Target, large ribosomal subunit protein uL29 from Chloroflexota: MKVQEVRSLDDQQIEEEIQKSYRELMSLRFKAATNQVTDTNEPNNVRKTLARLYTVKREREILGETNG

Starting design, an 85-residue minibinder: SDRAEIMRLLKRLGEVATSPRPDIDEIISISRRLVELLSKIVPPDDGEELARMLREAEEVDDRSEKKRALIEWILTMLDIIIANR

The two are predicted to dock like this:
């Protein structure tokens, strides 16, 4: 998910996408650990999405009116 | 065997931890078992790290922060397993 798509989400949608991304990342990692075939790039794409979601969430939680 | 038990616990943990409303107490119970078994087959430093991280996660009082700490523990544990295959 691109940063602009993340920024279009409201606060509830951001939290939902964070939870979905963690579940997806864990599922991919469990599959890799138990010898199921998985794309080696999928976990990195999920991590990038998580980082973007947290960046926007933290900005909204800290910055009410003004960027510092 | 220890390896067969580890695989069974990993599959169970994956089911519990990826559910929409994960049972934190069950996650902790399975994770404690995994630390015991993994400590026999991973490098000693990795086993000690996993045990310490789990204990620290269990000590977190805030439920939301505890869940996050357990997710981080799970991801670290899986990375260690994957690296030591």
């Amino acid at each position: 998910m691109k940063v602009q798509e993340v920024r279009s989400l409201d606060d509830q949608q951001i939290e939902e996408e964070i939870q979905k991304s963690y579940r997806e990342l864990m599922s991919l990692r469990f599959k890799a650990a138990t010898n199921q075939v998985t794309d080696t790039n999928e976990p990195n794409n999920v991590r990038k999405t998580l980082a973007r979601l947290y960046t926007v969430k933290r900005e909204r939680e800290i910055l009410g009116e003004t960027n510092g | 065997s220890d390896r067969a038990e580890i695989m069974r616990l990993l599959k169970r943990l994956g089911e519990v931890a990826t559910s929409p409303r994960p049972d934190i107490d069950e996650i902790i119970s399975i994770s404690r078992r995994l630390v015991e078994l993994l400590s026999k087959i991973v490098p000693p430093d990795d086993g000690e790290e996993l045990a310490r991280m789990l204990r620290e996660a269990e000590e977190v009082d805030d439920r939301s922060e505890k869940k996050r700490a357990l997710i981080e523990w799970i991801l670290t544990m899986l990375d260690i397993i994957i690296a030591n295959r």

The site centred on a target helix that exposed a largely nonpolar strip of Y22, L25, M26, F30 and A33. Binder helix 4 lay along it through I71, I74, L75, L78, I81 and I82, while helix 1 covered target M26, F30 and T34. Polar contacts bordered this core, including a salt bridge from binder D79 to target R29.

All structures and binding outcomes described here were predicted, with no experimental measurement behind them. Each mutant was built from, and compared with, the best design up to that point, termed the reference.

## Mutant 1: L75I

Binder L75, in helix 4, rested against target L25 and M26. Replacing it with isoleucine reduced predicted binding. The mutant could not be placed reliably on the target, so its contacts offered no explanation. Isoleucine branches closer to the backbone than leucine and may have fitted these surroundings less well.

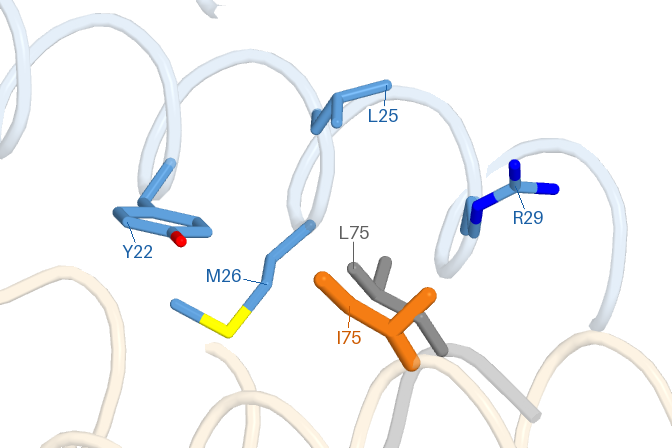
L75I beside target Y22, L25, M26 and R29, with the old side chain in gray, the new one in orange and target residues in blue. Here and below, any dashes link polar atoms that lie close in one sampled model; only those that persist from model to model count as bonds in the text.

## Mutant 2: T18H

In helix 1, binder T18 touched target M26. With histidine there, predicted binding was essentially unchanged, and threonine was retained. H18 hydrogen-bonded to target R23 and lay against M26, S27 and F30. The cost of removing water from a polar ring may have offset these added contacts.

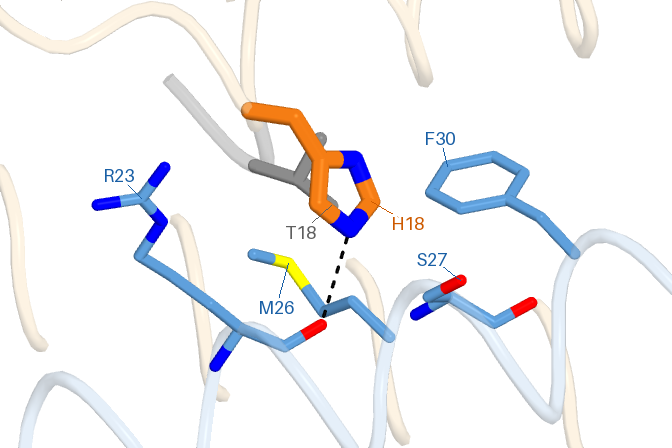
T18H with target R23, M26, S27 and F30.

## Mutant 3: L78Y

Tyrosine replaced binder L78, which sat against target R29 and F30. The mutant scored below the reference. No dependable bound arrangement emerged, but a rigid aromatic ring was plausibly too bulky for this central position on helix 4.

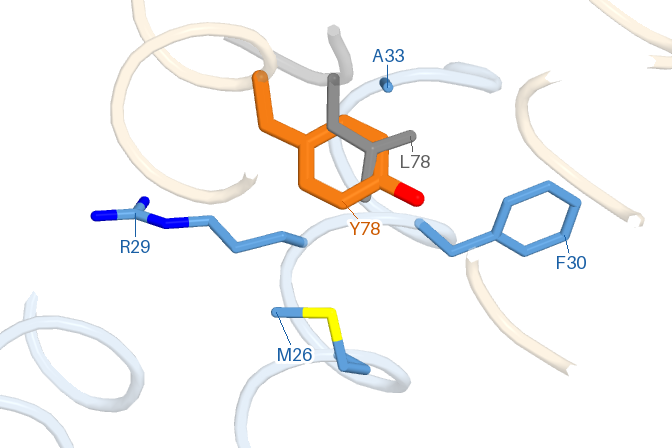
L78Y near target M26, R29, F30 and A33.

## Mutant 4: R68Y

Binder R68, in helix 4, leaned on target Y22 and hydrogen-bonded to both Y22 and Y54. Tyrosine at this position improved predicted binding, and the mutant became the reference. Y68 stayed against target Y22 and exchanged the earlier hydrogen bonds for one to E15. An aromatic ring probably gave Y22 a firmer partner than the flexible arginine chain had.

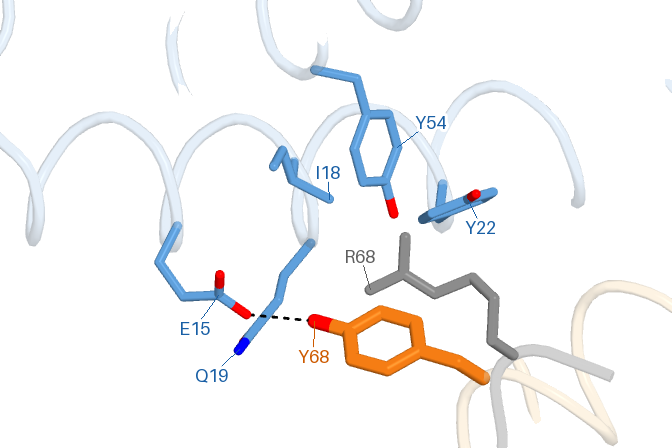
R68Y among target E15, I18, Q19, Y22 and Y54.

## Mutant 5: I71A+R85Q

Binder I71 contacted target Y22 and M26, while the terminal R85 hydrogen-bonded to target N35 and the backbone of A32. The double mutant scored above the reference, and both mutations were carried forward with R68Y.

A71 still reached both partners, and Q85 bonded to the backbone of target A33. Binder E65 gained a salt bridge to target K57, and binder Y68 settled against target E15 and Q19. The smaller alanine may have let helix 4 seat more closely, although neither mutation was tested alone.

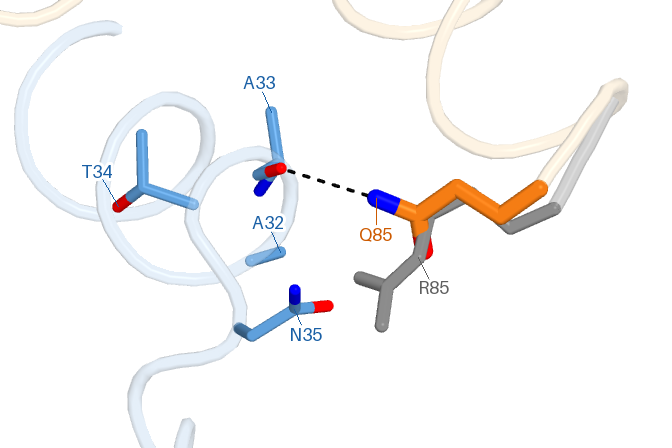
R85Q alongside target A32, A33, T34 and N35.

## Mutant 6: Y68Q+L75E

In the new reference, binder Y68 touched target E15, I18, Q19 and Y22, and binder L75 lay among target Y22, L25, M26 and R29. Predicted binding was greatly reduced by the two polar replacements. Q68 made no lasting contact, while E75 hydrogen-bonded to target Y22 but packed only against M26. Lost nonpolar packing and a charge within the hydrophobic strip were both likely costs.

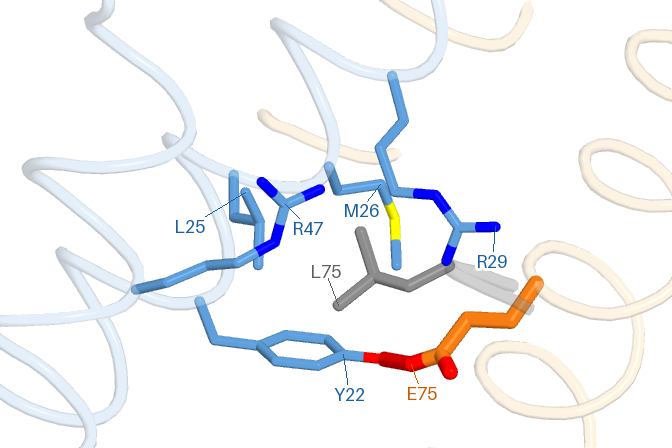
L75E with target Y22, L25, M26, R29 and R47.

## Mutant 7: L10F+A17G+T18Y

On helix 1, binder L10 grazed target F30 and T34, and binder A17 and T18 both met target M26. This mutant scored far below the reference. F10 reached F30 and Y18 stayed on M26, but G17 lost its hold, and binder K67 and A71 parted from target Q19 and M26, respectively. Glycine may have weakened the helix, or the new rings may have shifted the binder.

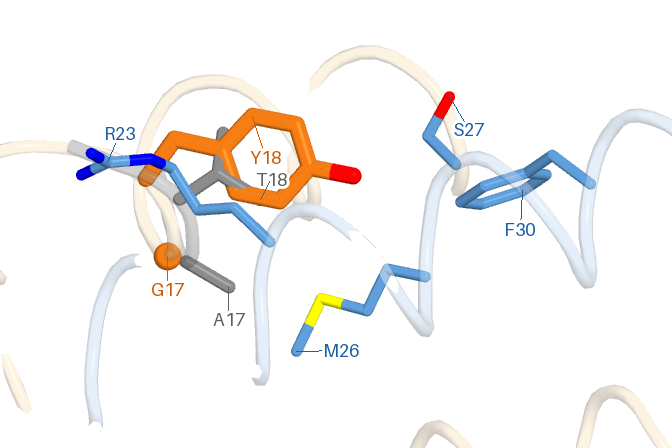
A17G+T18Y near target R23, M26, S27 and F30, with the reference binder superimposed on the mutant's pose.

## Mutant 8: L78F

Binder L78, the partner of target R29 and F30, was changed to phenylalanine. Predicted binding was reduced. F78 kept both contacts and added target A33, but binder L13 and I74 lost target F30, and binder A71 lost M26. Taken with L78Y, this suggested that an aromatic ring here displaced neighbouring contacts, with or without a hydroxyl group.

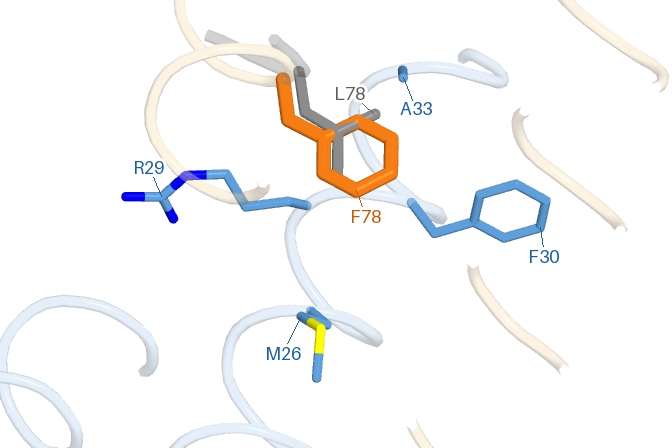
L78F beside target M26, R29, F30 and A33.

## Mutant 9: K67I+Y68F+A71I

Binder K67 touched target Q19, Y68 hydrogen-bonded to target E15, and A71 faced target Y22 and M26. Together, the three mutations sharply reduced predicted binding. I67 found no stable partner, F68 retained only Y22, and I71 kept alanine's partners. The links from binder E65 to target K57 and from binder E72 to Y22 disappeared. Restored bulk at position 71 may have lifted this end of helix 4, though its effect was not isolated.

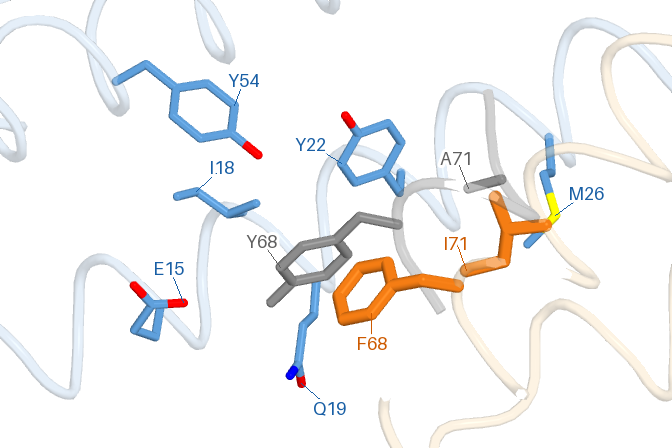
Y68F+A71I with target E15, I18, Q19, Y22, M26 and Y54.

## Mutant 10: A17Y+E72V

Binder A17 lay on target M26, and binder E72 formed a hydrogen bond to target Y22 and a salt bridge to R47. The mutant scored far below the reference. Its position on the target was uncertain. Valine could supply neither polar interaction, and tyrosine may have crowded M26, so either mutation could have been responsible.

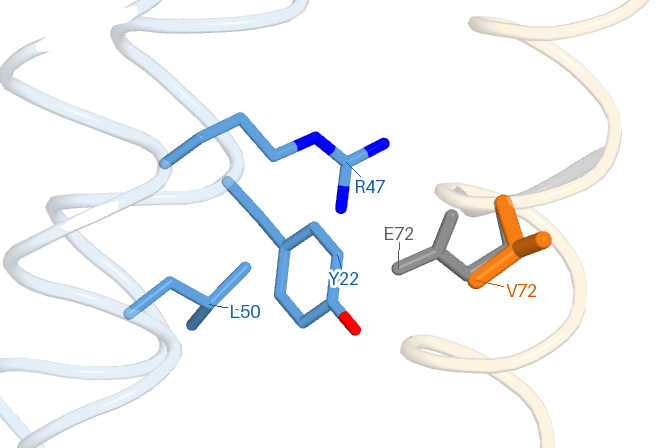
E72V near target Y22, R47 and L50, with the mutant overlaid on the reference pose.

## Mutant 11: Y68F

This mutation removed the hydroxyl of binder Y68, a residue hydrogen-bonded to target E15. The mutant scored level with the reference, which kept its tyrosine. F68 lacked the hydrogen bond but still covered target E15, I18, Q19 and Y22. The ring therefore seemed to matter more than the hydroxyl, and Y68F alone did not account for mutant 9.

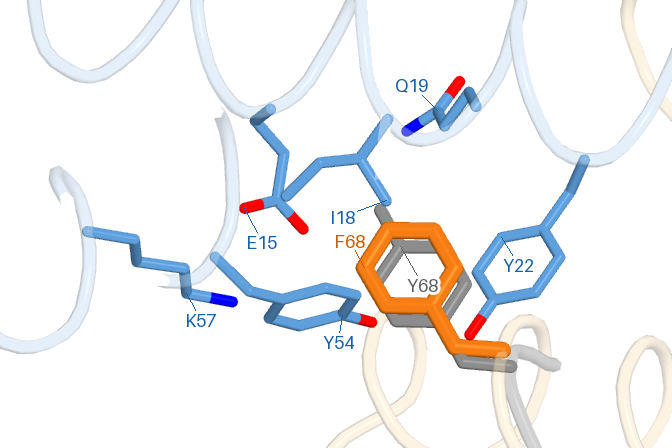
Y68F among target E15, I18, Q19, Y22, Y54 and K57.

## Mutant 12: T18E+I74L

Binder T18 and I74 both contacted target M26, and I74 also met F30. A large reduction in predicted binding followed their replacement. E18 moved to target S27, and L74 only brushed M26 and F30. Binder E65, K67 and A71 also lost contacts. A charge beside M26, or the altered branching at position 74, may have loosened the core.

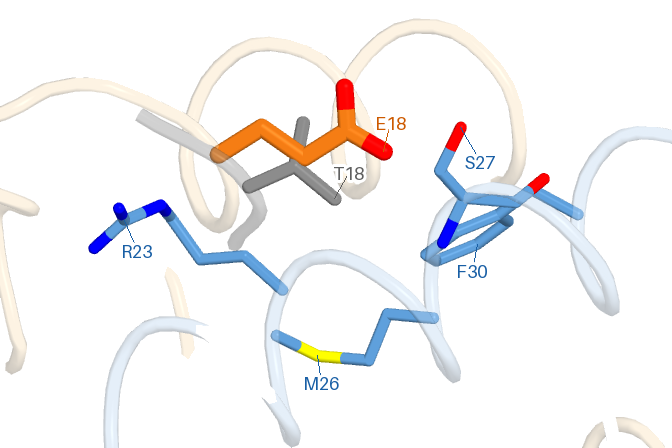
T18E alongside target R23, M26, S27 and F30.

## Mutant 13: A17Y+S19T+L75Y

Binder A17 touched target M26, the binder loop residue S19 skimmed target R23, and binder L75 sat among target Y22, L25, M26 and R29. Predicted binding was strongly reduced in the triple mutant. Y17 and T19 kept similar contacts, but Y75 retained only M26 and R29, and the polar links to target E15 and K57 were lost. Two large rings around M26 may have pushed the binder out of register.

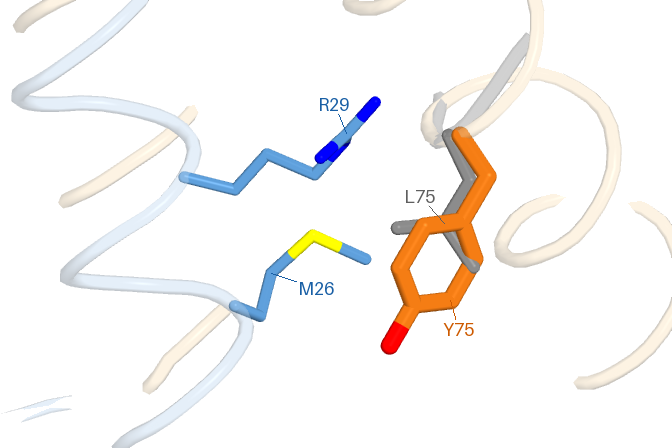
L75Y with target M26 and R29, the reference binder being superimposed on the mutant's pose.

## Mutant 14: L13F+G14L

Binder L13 rested on target F30, which the adjacent G14 scarcely reached. With both enlarged, the mutant scored below the reference. Binder F13, L14 and L10 all contacted F30, but binder T18 and A71 lost target M26, and binder K67 lost Q19. Packing around F30 apparently came at the expense of contacts further along the target helix.

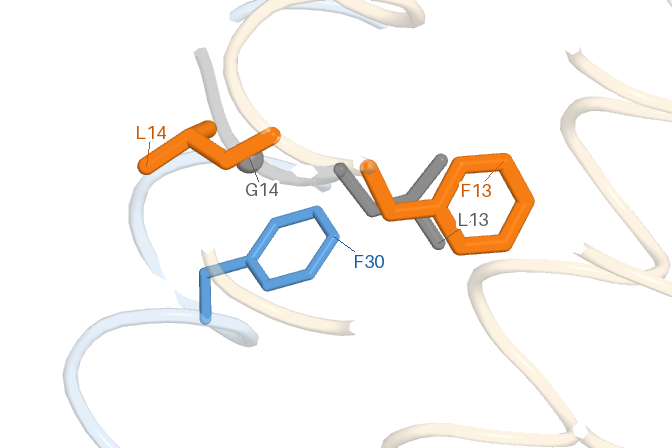
L13F+G14L beside target F30.

## Mutant 15: G14V+A17W+E72M

Binder G14 lay at the edge of target F30, A17 touched target M26, and E72 bonded to target Y22 and R47. This combination scored far below the reference. No reliable complex was obtained. As in mutant 10, a large ring at position 17 accompanied loss of the carboxylate at 72, leaving the two possible causes unresolved.

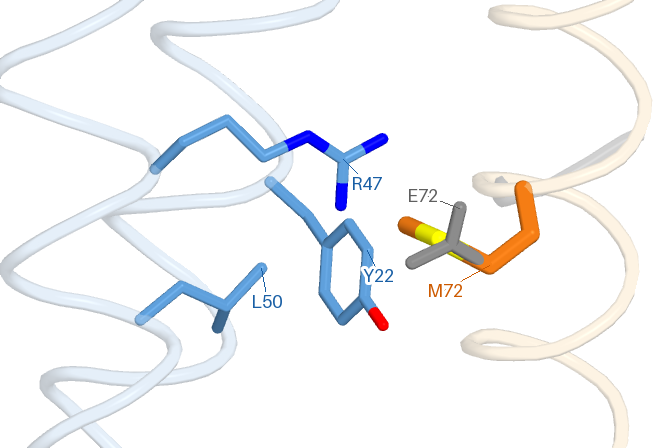
E72M near target Y22, R47 and L50, with the mutant placed on the reference pose.

## Mutant 16: T18D+L75V+L78Y

Between them, binder T18, L75 and L78 covered target Y22, L25, M26, R29 and F30. Mutating all three greatly reduced predicted binding, and the binder could not be positioned with confidence. L78Y had already been unfavourable alone in the starting design. A shorter side chain at 75 and a charge near M26 may have added to the cost.

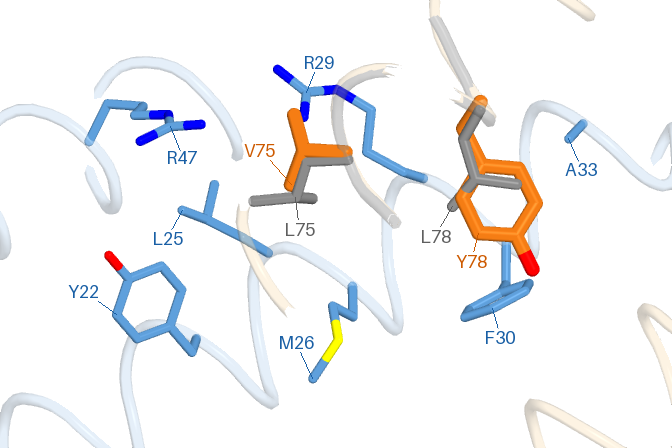
L75V+L78Y with target Y22, L25, M26, R29, F30, A33 and R47, the mutant being overlaid on the reference pose.

## Mutant 17: M7Y+E72I

Binder M7 touched target T34, while binder E72 engaged target Y22 and R47. Predicted binding was reduced for this pair. Y7 remained on T34, but I72 hardly reached Y22, and binder E65 and K67 lost target K57 and Q19. Removal of the glutamate's polar interactions seemed the likelier cause, although it was not tested separately.

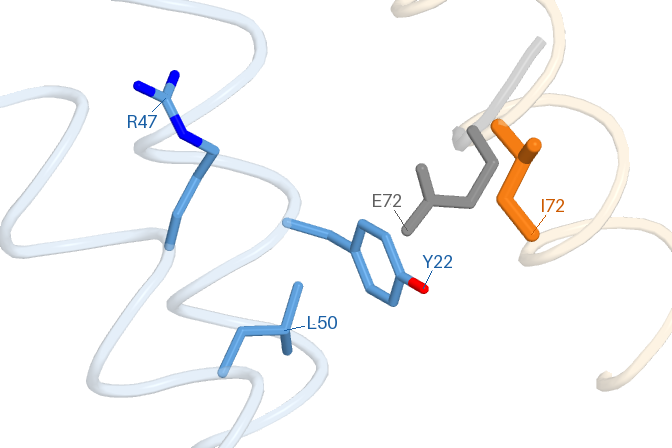
E72I beside target Y22, R47 and L50.

## Mutant 18: G14W+K67W+L75I

Binder G14 made only glancing contact with target F30, K67 touched target Q19, and L75 lay among target Y22, L25, M26 and R29. The mutant scored above the reference and replaced it.

W14 hydrogen-bonded to target S27 and spread over S27, F30, K31 and Q36, while W67 covered target Q19, Y22, R23 and M26. I75 kept all of leucine's partners except R29. Binder T18 gained a backbone hydrogen bond to target R23, and binder E72 lost its salt bridge to R47. The tryptophans probably helped by burying surface at the rim of the site. Since L75I alone had reduced predicted binding in the starting design, it may have been outweighed or better accommodated here; the individual contributions were not separated.

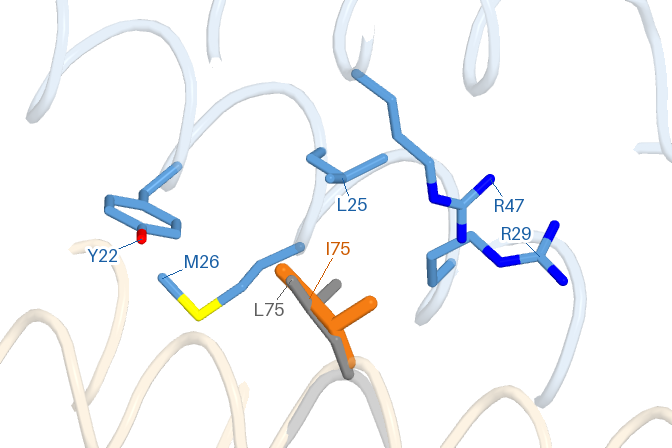
L75I with target Y22, L25, M26, R29 and R47.

## Final design and target preferences

Mutant 18 was the best design overall, carrying G14W+K67W+R68Y+I71A+L75I+R85Q. It scored far above the starting design, and its interface was predicted with confidence.

Final sequence: SDRAEIMRLLKRLWEVATSPRPDIDEIISISRRLVELLSKIVPPDDGEELARMLREAEEVDDRSEKWYALAEWIITMLDIIIANQ

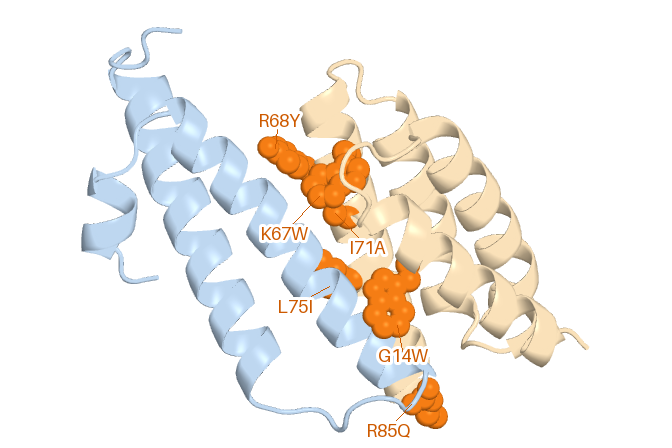
The whole final complex, with the target in pale blue, the binder in pale orange and side chains that differ from the start as orange spheres.

The predictions favoured a compact aliphatic core against target Y22, L25, M26 and F30. On the binder, this meant alanine at 17 and 71, isoleucine at 74, leucine or isoleucine at 75 depending on its neighbours, and leucine at 78. Aromatic side chains were favoured at the rim: tyrosine or phenylalanine at 68 and, as part of a combination, tryptophans at 14 and 67. Acidic binder residues framed the final interface, with E65 paired to target K57, E72 to Y22, and D79 to R29 and R47.

Among things to avoid, the clearest was an aromatic ring at binder position 78. Combined mutations also argued against large rings at 17, glutamate or tyrosine at 75, acidic residues at 18 and nonpolar replacements for E72. Overall, the predictions favoured added bulk where it covered open target surface while preserving the packing around M26 and F30.